# Editing a minibinder against a Streptomyces DUF6879 family protein

The surface covered by this binder was a stretch of the target's β-strands, with helices and loops on either side. It offered exposed backbone, hydrophobic side chains and scattered charges. The target was a DUF6879 family protein from an unclassified Streptomyces, possibly just one domain of it.

Here is the target sequence: MITFAAFDALFSSLSHSAWRLESRRRYASDETTHTYRQFTAGRPVEWDLNDPWCTERREQVALGKRFERVRIPAEPATEGQRYLFENARRNRAVGEDIRTLTRSQANGLQLPAEDFWIFDAKVVALLVWSCPPPPPHCSPGTDARPRHRPSALCT

And here is the 86-residue starting minibinder: MIIFDDEDLEYVKLILKIYREFEEESEGEDVKFLDEYEKDNIDDDGNPVRERLRIYEFKYKDDDDTEILKMLEDYRKKKKEKEKKK

Predicted starting complex, target first:
Amino acid sequence: MITFAAFDALFSSLSHSAWRLESRRRYASDETTHTYRQFTAGRPVEWDLNDPWCTERREQVALGKRFERVRIPAEPATEGQRYLFENARRNRAVGEDIRTLTRSQANGLQLPAEDFWIFDAKVVALLVWSCPPPPPHCSPGTDARPRHRPSALCT
Amino acid sequence: MIIFDDEDLEYVKLILKIYREFEEESEGEDVKFLDEYEKDNIDDDGNPVRERLRIYEFKYKDDDDTEILKMLEDYRKKKKEKEKKK
């Protein structure tokens, strides 16, 4: 769950469109949800299509706003991706447009490694992963050079 | 599962031009950093990571930037008209 007020404001103040790349093989936050547990147990997945998120998204789509997501499944798809395919029925029921790139299509596009959103064709929200913070008695350095490219995998 | 056709891939390429311009201008004056948030997360292999959500805004230049926006709007209009035919 994200508690970023400025990020939430991008959705509530959206004028035209939100576009999302979803390229991960799993999303750990999904794995704690009730619907994920239904899915892995082989049970029907049940959503409340009148919950606050569904209600708000449906209203935004009715105003003409577009919510688009692009996914790139592994071959074969992982359990997390199969859950996302099932959960996409909820997103589509409220008017989101979710489409899949095949591996061949994705290779031809030279996609970035990171997930991201683009809001109103002008605001980029980029998800960057890095090593966990150092131990507490390590002093913060004076080196504040931000990086846009992901570093090597932390060891 | 809905797979992109060739026409829809051209739309994805337009969206990616926005992202690539962001990458090329990331330290220039055409990209403004708005905010950053951090949280703990887990990567695809189960390893702990620090996730940063970085938010940037483009300052579109005159002619070239408006052309990309126009192409996106034109695609969306064509897509709506095809769906109305049904």

Every structure and effect we will look at was predicted by computer and judged at the interface, not measured.

## D35E+L53N+F58E

In the D35E+L53N+F58E variant, the binder's predicted hold on the target was far weaker. No reliable binding arrangement emerged. On the binder's second strand, Leu53 had nestled against target Phe4, Phe7, Trp117, Ala125 and Leu127, while Phe58 lay against target Lys122. Polar replacements plausibly suited neither spot.

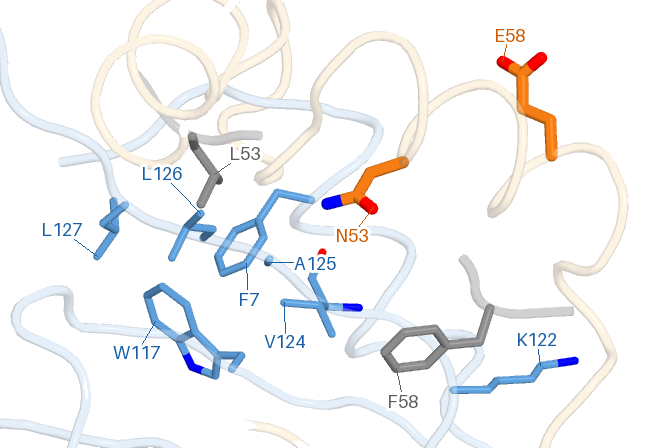
L53N and F58E overlaid on the earlier pose near target Phe7, Trp117 and Lys122, with old side chains gray, new ones orange and target residues blue. These views use one predicted model apiece and draw its polar contacts as dashes; a bond that most other predictions lack is treated as absent in the text.

## D44Y+Y56L+K79E

For D44Y+Y56L+K79E, predicted affinity fell far below that of the current lead, still the starting design. Binder Glu79 gained a salt bridge to target Arg99 but approached target Asp97, and binder Leu56 kept its backbone bond. The binder's loop residues 44 and 45 both lost salt bridges to target Arg25, perhaps outweighing that gain.

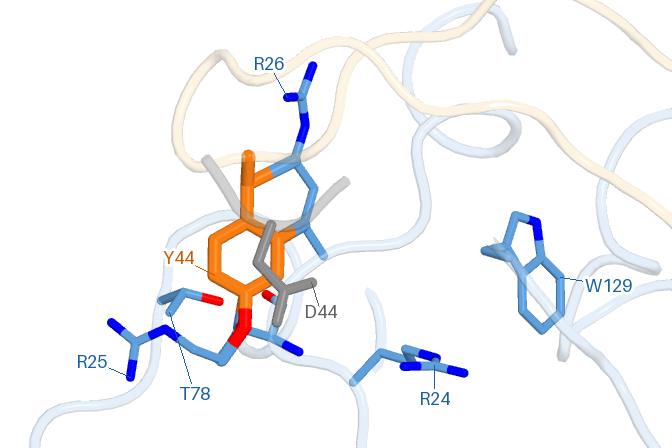
D44Y beside target Arg24, Arg25 and Arg26.

## D8L+F22Y+R50Q

Introducing D8L+F22Y+R50Q severely impaired predicted binding. The binder shifted. Its first helix lost both the salt bridge from Asp8 to target Arg99 and the packing of Phe22 against target Val124 and Leu126, nonpolar neighbours that may disfavor a hydroxyl. Binder Gln50 kept the backbone bond to target Ser130.

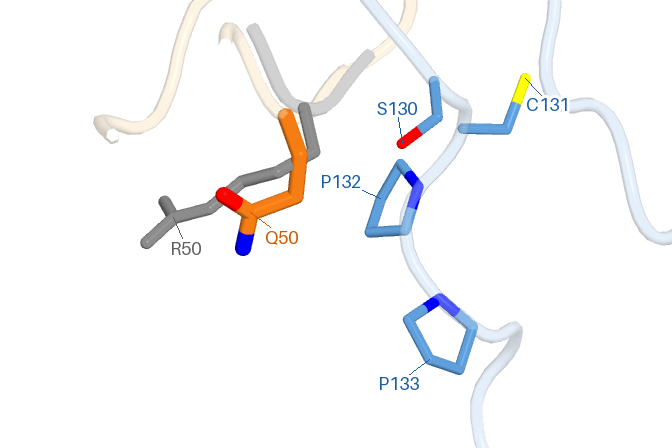
R50Q near target Ser130, Pro132 and Pro133.

## L9K+R54H+Y60F

Edited by L9K+R54H+Y60F, the binder was expected to bind much less strongly. Its residue 9 moved from target Gln105 to Leu109, and His54 preserved strand pairing. Binder Phe60, lacking a hydroxyl, lost the hydrogen bond to target Ala121. The binder's N-terminal backbone bonds to target Thr100 also disappeared, so the damage seemed widespread.

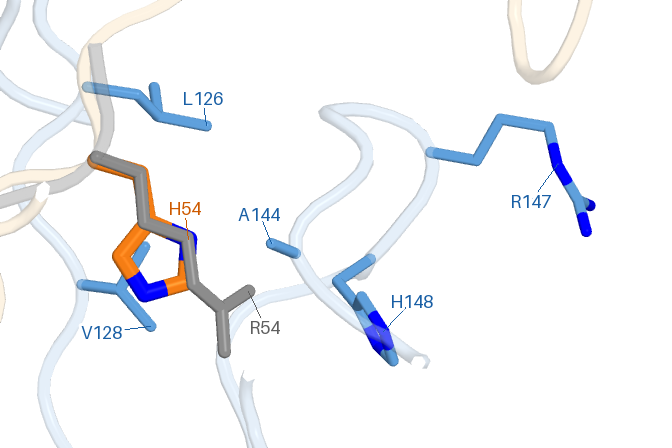
R54H near target Leu126, Val128 and His148.

## Y19V+D45K+E51K

The predicted affinity conferred by Y19V+D45K+E51K trailed the current lead's by far. Binder Val19 still reached target Pro112 and Phe116. However, binder Lys45 gave up the salt bridge to target Arg25, and Lys51 the hydrogen bond to target Trp129. Reversing two negative charges near an arginine-rich target loop was a plausible cost.

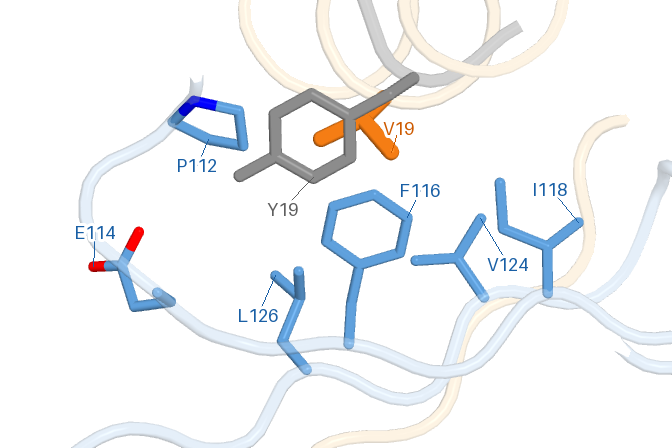
Y19V among target Pro112, Phe116 and Ile118.

## Y11R+D45E+K79R

Against the target, Y11R+D45E+K79R was predicted to perform about on par with the current lead, which stayed. Binder Arg11 replaced a hydrogen bond to target Glu68 with a salt bridge, but approached target Arg66 and Arg99. Binder residues 45 and 79 made no lasting contact, suggesting that the bridge from Asp45 was dispensable here.

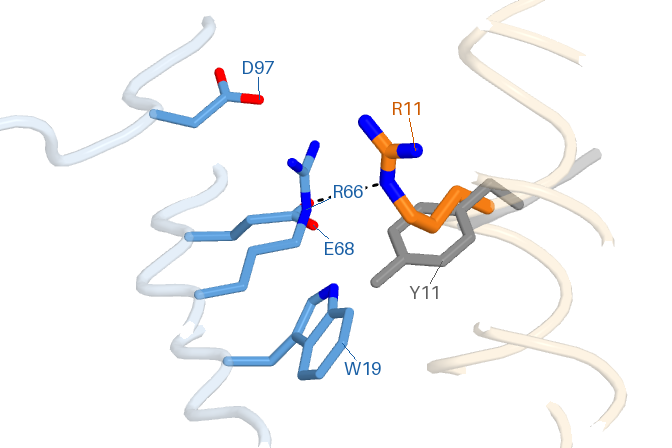
Y11R near target Trp19, Arg66 and Glu68.

## R20Y+Y37W+R54S

In the R20Y+Y37W+R54S variant, the modelled hold was much weaker. Binder Tyr20 lost the bond to target Leu109, and bulky Trp37 left target Phe4 and Ala6. Binder residue 54 now paired with target Val128 instead of Leu126, so the strand had apparently slipped by two residues.

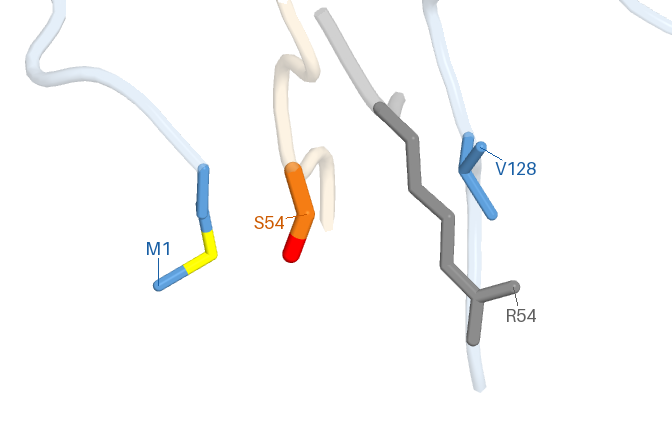
R54S near target Met1 and Val128, with the old binder overlaid on the new pose.

## E38Q+Y56F+K80R

For E38Q+Y56F+K80R, predicted affinity stayed roughly level, and the current lead remained. Binder positions 38 and 80 had no persistent target contact before or after. Binder Phe56 retained the backbone bond to target Val124, which needs no side-chain hydroxyl.

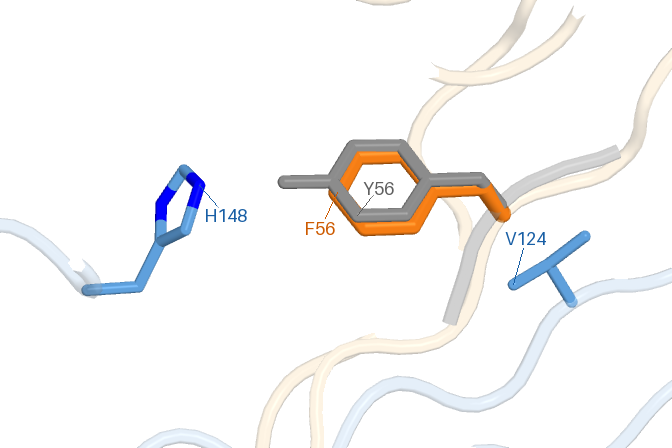
Y56F near target Val124 and His148.

## D43I+L53I+F58E

Introducing D43I+L53I+F58E greatly impaired predicted binding. The complex could not be modelled with confidence. Binder Asp43 had rested on target Trp129, and isoleucine at binder position 53 kept the hydrophobicity but changed the shape. Both variants that lacked a reliable pose carried F58E, yet both also replaced Leu53, so we cannot separate the two.

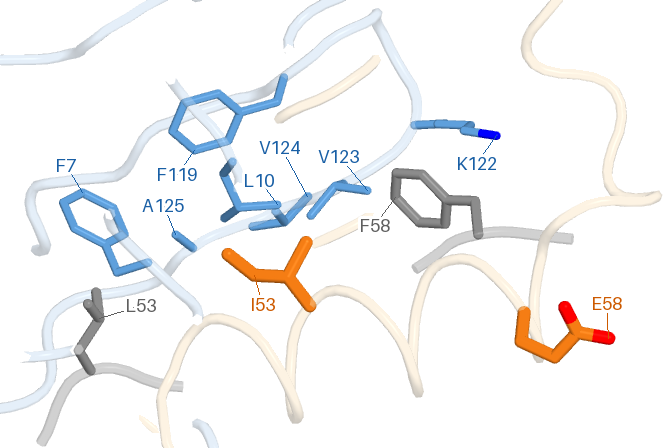
L53I and F58E overlaid on the earlier pose near target Phe7, Lys122 and Ala125.

## I15Y+R50I+R76Y

Edited by I15Y+R50I+R76Y, the binder was expected to bind more strongly, and this variant became the current lead. Its Tyr15 stayed against target Trp19, while Ile50 added packing on target Pro133. On the binder's second helix, Arg76 had sat beside target Arg66. Tyr76 kept that packing without the like charge and hydrogen-bonded to target Glu68. Relieved repulsion may have helped, though no edit was tested alone.

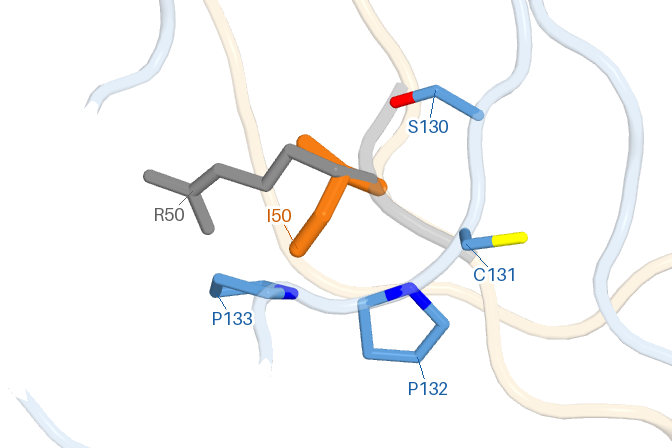
R50I beside target Ser130, Pro132 and Pro133.

## I2G+Y15I+I50F

The computed affinity conferred by I2G+Y15I+I50F fell well short of the current lead's. Binder Ile15 still touched target Trp19, and Phe50 packed against target Pro132. Binder Gly2 lost the packing on target Arg92 and Arg99 and the backbone bond to Thr100. Flexible glycine may have loosened the binder's N-terminus, whose Met1 and Ile3 also lost contacts.

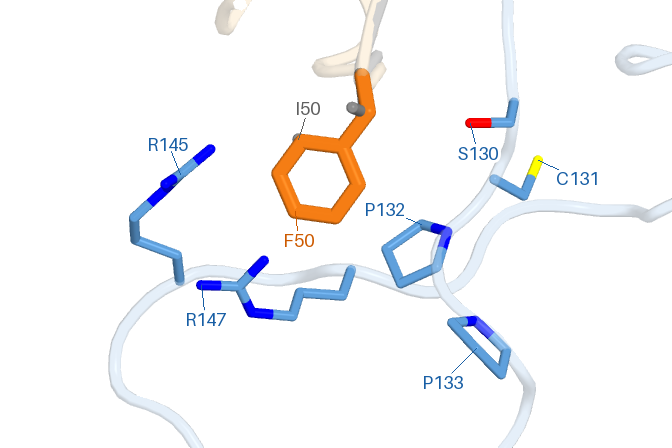
I50F near target Ser130, Pro132 and Pro133.

## Y37I+K39F+D65Y

Against the target, Y37I+K39F+D65Y was predicted to outperform the current lead, and it took over, retaining I15Y+R50I+R76Y. On the binder's first strand, Ile37 met target Ile2, Thr3 and Phe7, while Phe39 covered target Phe4 and Leu153. Binder Asp65 had made no regular contact, but Tyr65 hydrogen-bonded to the backbone of target Asp120 and leaned on Lys122. Both the hydrophobic coverage and that bond could have contributed.

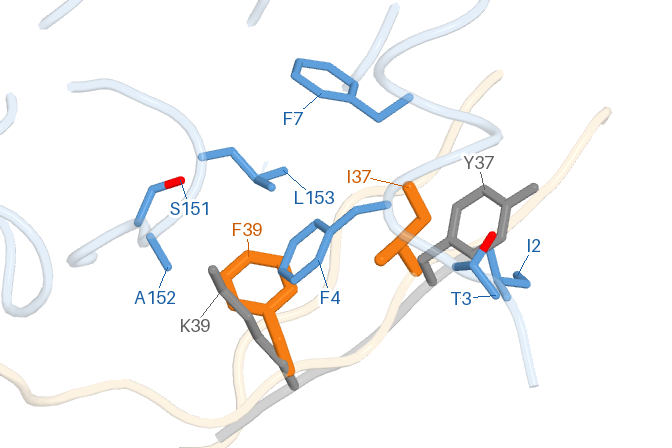
Y37I and K39F beside target Ile2, Phe4, Phe7 and Leu153.

## E36R+I42L+Y65F

In the E36R+I42L+Y65F variant, the predicted hold was far weaker. The binder moved, with its residue 36 leaving target Ile2 and its residue 42 leaving target Ala28. Binder Phe65 could not hydrogen-bond to target Asp120, which fits a role for the tyrosine hydroxyl without proving one.

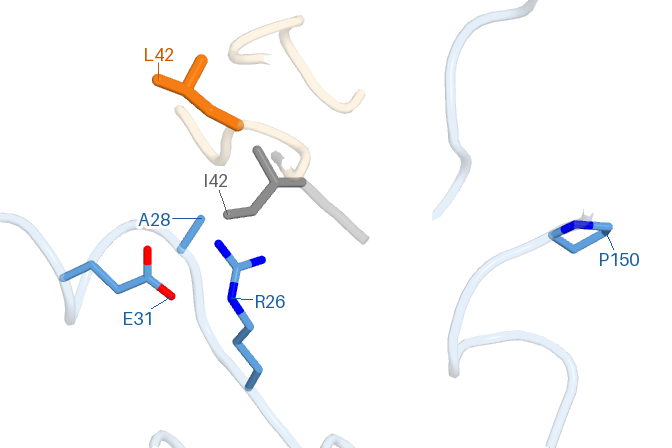
I42L near target Arg26, Ala28 and Glu31.

## I2A+F22V+I37V

For I2A+F22V+I37V, computed affinity stayed about level, so the edits were not kept. The smaller binder side chains still found partners: Ala2 on target Arg99, Val22 on target Val124 and Val37 on target Phe4. Residue 2 lost its bond to target Thr100 here too, so that loss alone probably did not explain the glycine variant.

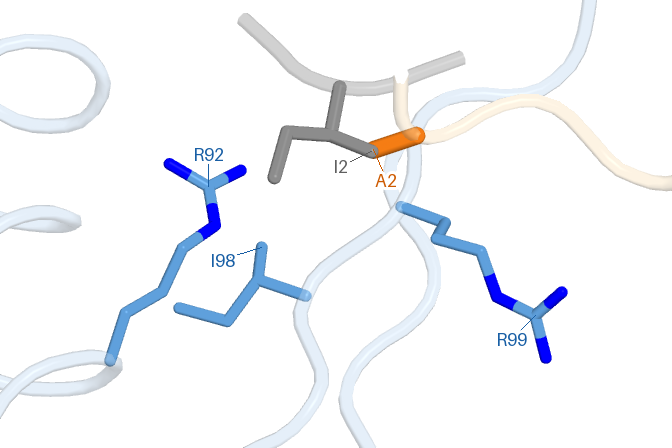
I2A near target Arg92, Ile98 and Arg99.

## I2P+L72I+K79L

Introducing I2P+L72I+K79L had little effect on predicted binding, and the current lead stood. Binder Pro2 preserved the contacts of Ile2, and residue 72 still only grazed the target. Binder Leu79 gave up salt bridges to target Glu68 and Asp97 but also escaped repulsion from Arg99, possibly an even trade.

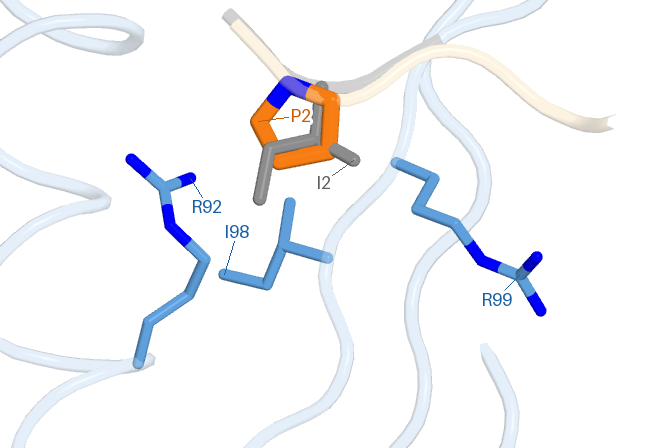
I2P near target Arg92, Ile98 and Arg99.

## E36Y+I50N+R54I

Edited by E36Y+I50N+R54I, the binder was expected to bind about as strongly, leaving the current lead in place. Its Tyr36 gained a backbone bond to target Ile2, and its Ile54 added packing on target Pro146. Binder Asn50 and Ile54 both maintained strand pairing. Lost contacts with target Glu68 and Lys122 may have offset the gains.

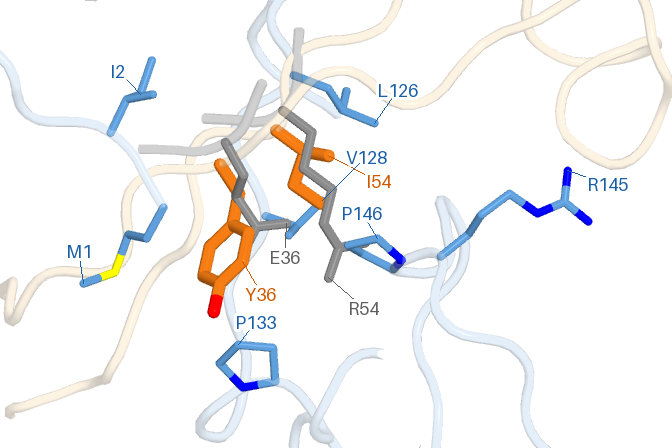
R54I and E36Y near target Met1, Ile2, Val128 and Pro146.

## What this target wants from a binder

The best design overall carried I15Y+R50I+R76Y and Y37I+K39F+D65Y. It was predicted to bind better than the starting design, with a confidently modelled interface.

Here is its sequence: MIIFDDEDLEYVKLYLKIYREFEEESEGEDVKFLDEIEFDNIDDDGNPVIERLRIYEFKYKDDDYTEILKMLEDYYKKKKEKEKKK

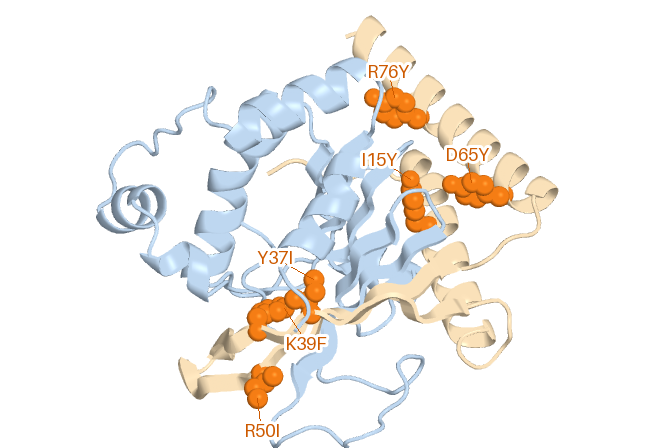
The final complex, with the target pale blue, the binder pale orange and side chains that differ from the start as orange spheres.

The predictions favored a binder strand, residues 50 to 58, paired with the target backbone from Lys122 to Ser130. Binder Leu53, Ile37 and Phe39 supplied hydrophobic cover around target Phe4, Phe7 and Leu153. Across the interface, binder Phe4 held the region around target Thr100, while Tyr15, Leu16 and Tyr19 lay against target Trp19, Leu111 and Phe116, respectively.

At the edges, the predictions favored tyrosines at binder positions 60 and 65 to bond with the target backbone, an uncharged ring at 76 beside target Arg66, and acids at 8 and 51 facing target arginines. Binder positions 2, 50, 54, 56 and 79 accepted some replacements, though others appeared in much weaker variants.

The predictions argued against replacing binder Leu53 and Phe58 together, removing the hydroxyls at 60 or 65, putting glycine at 2 or tryptophan at 37, and adding positive charge near the target's arginine-rich loop. Because edits always came in groups, each of these preferences remains an inference.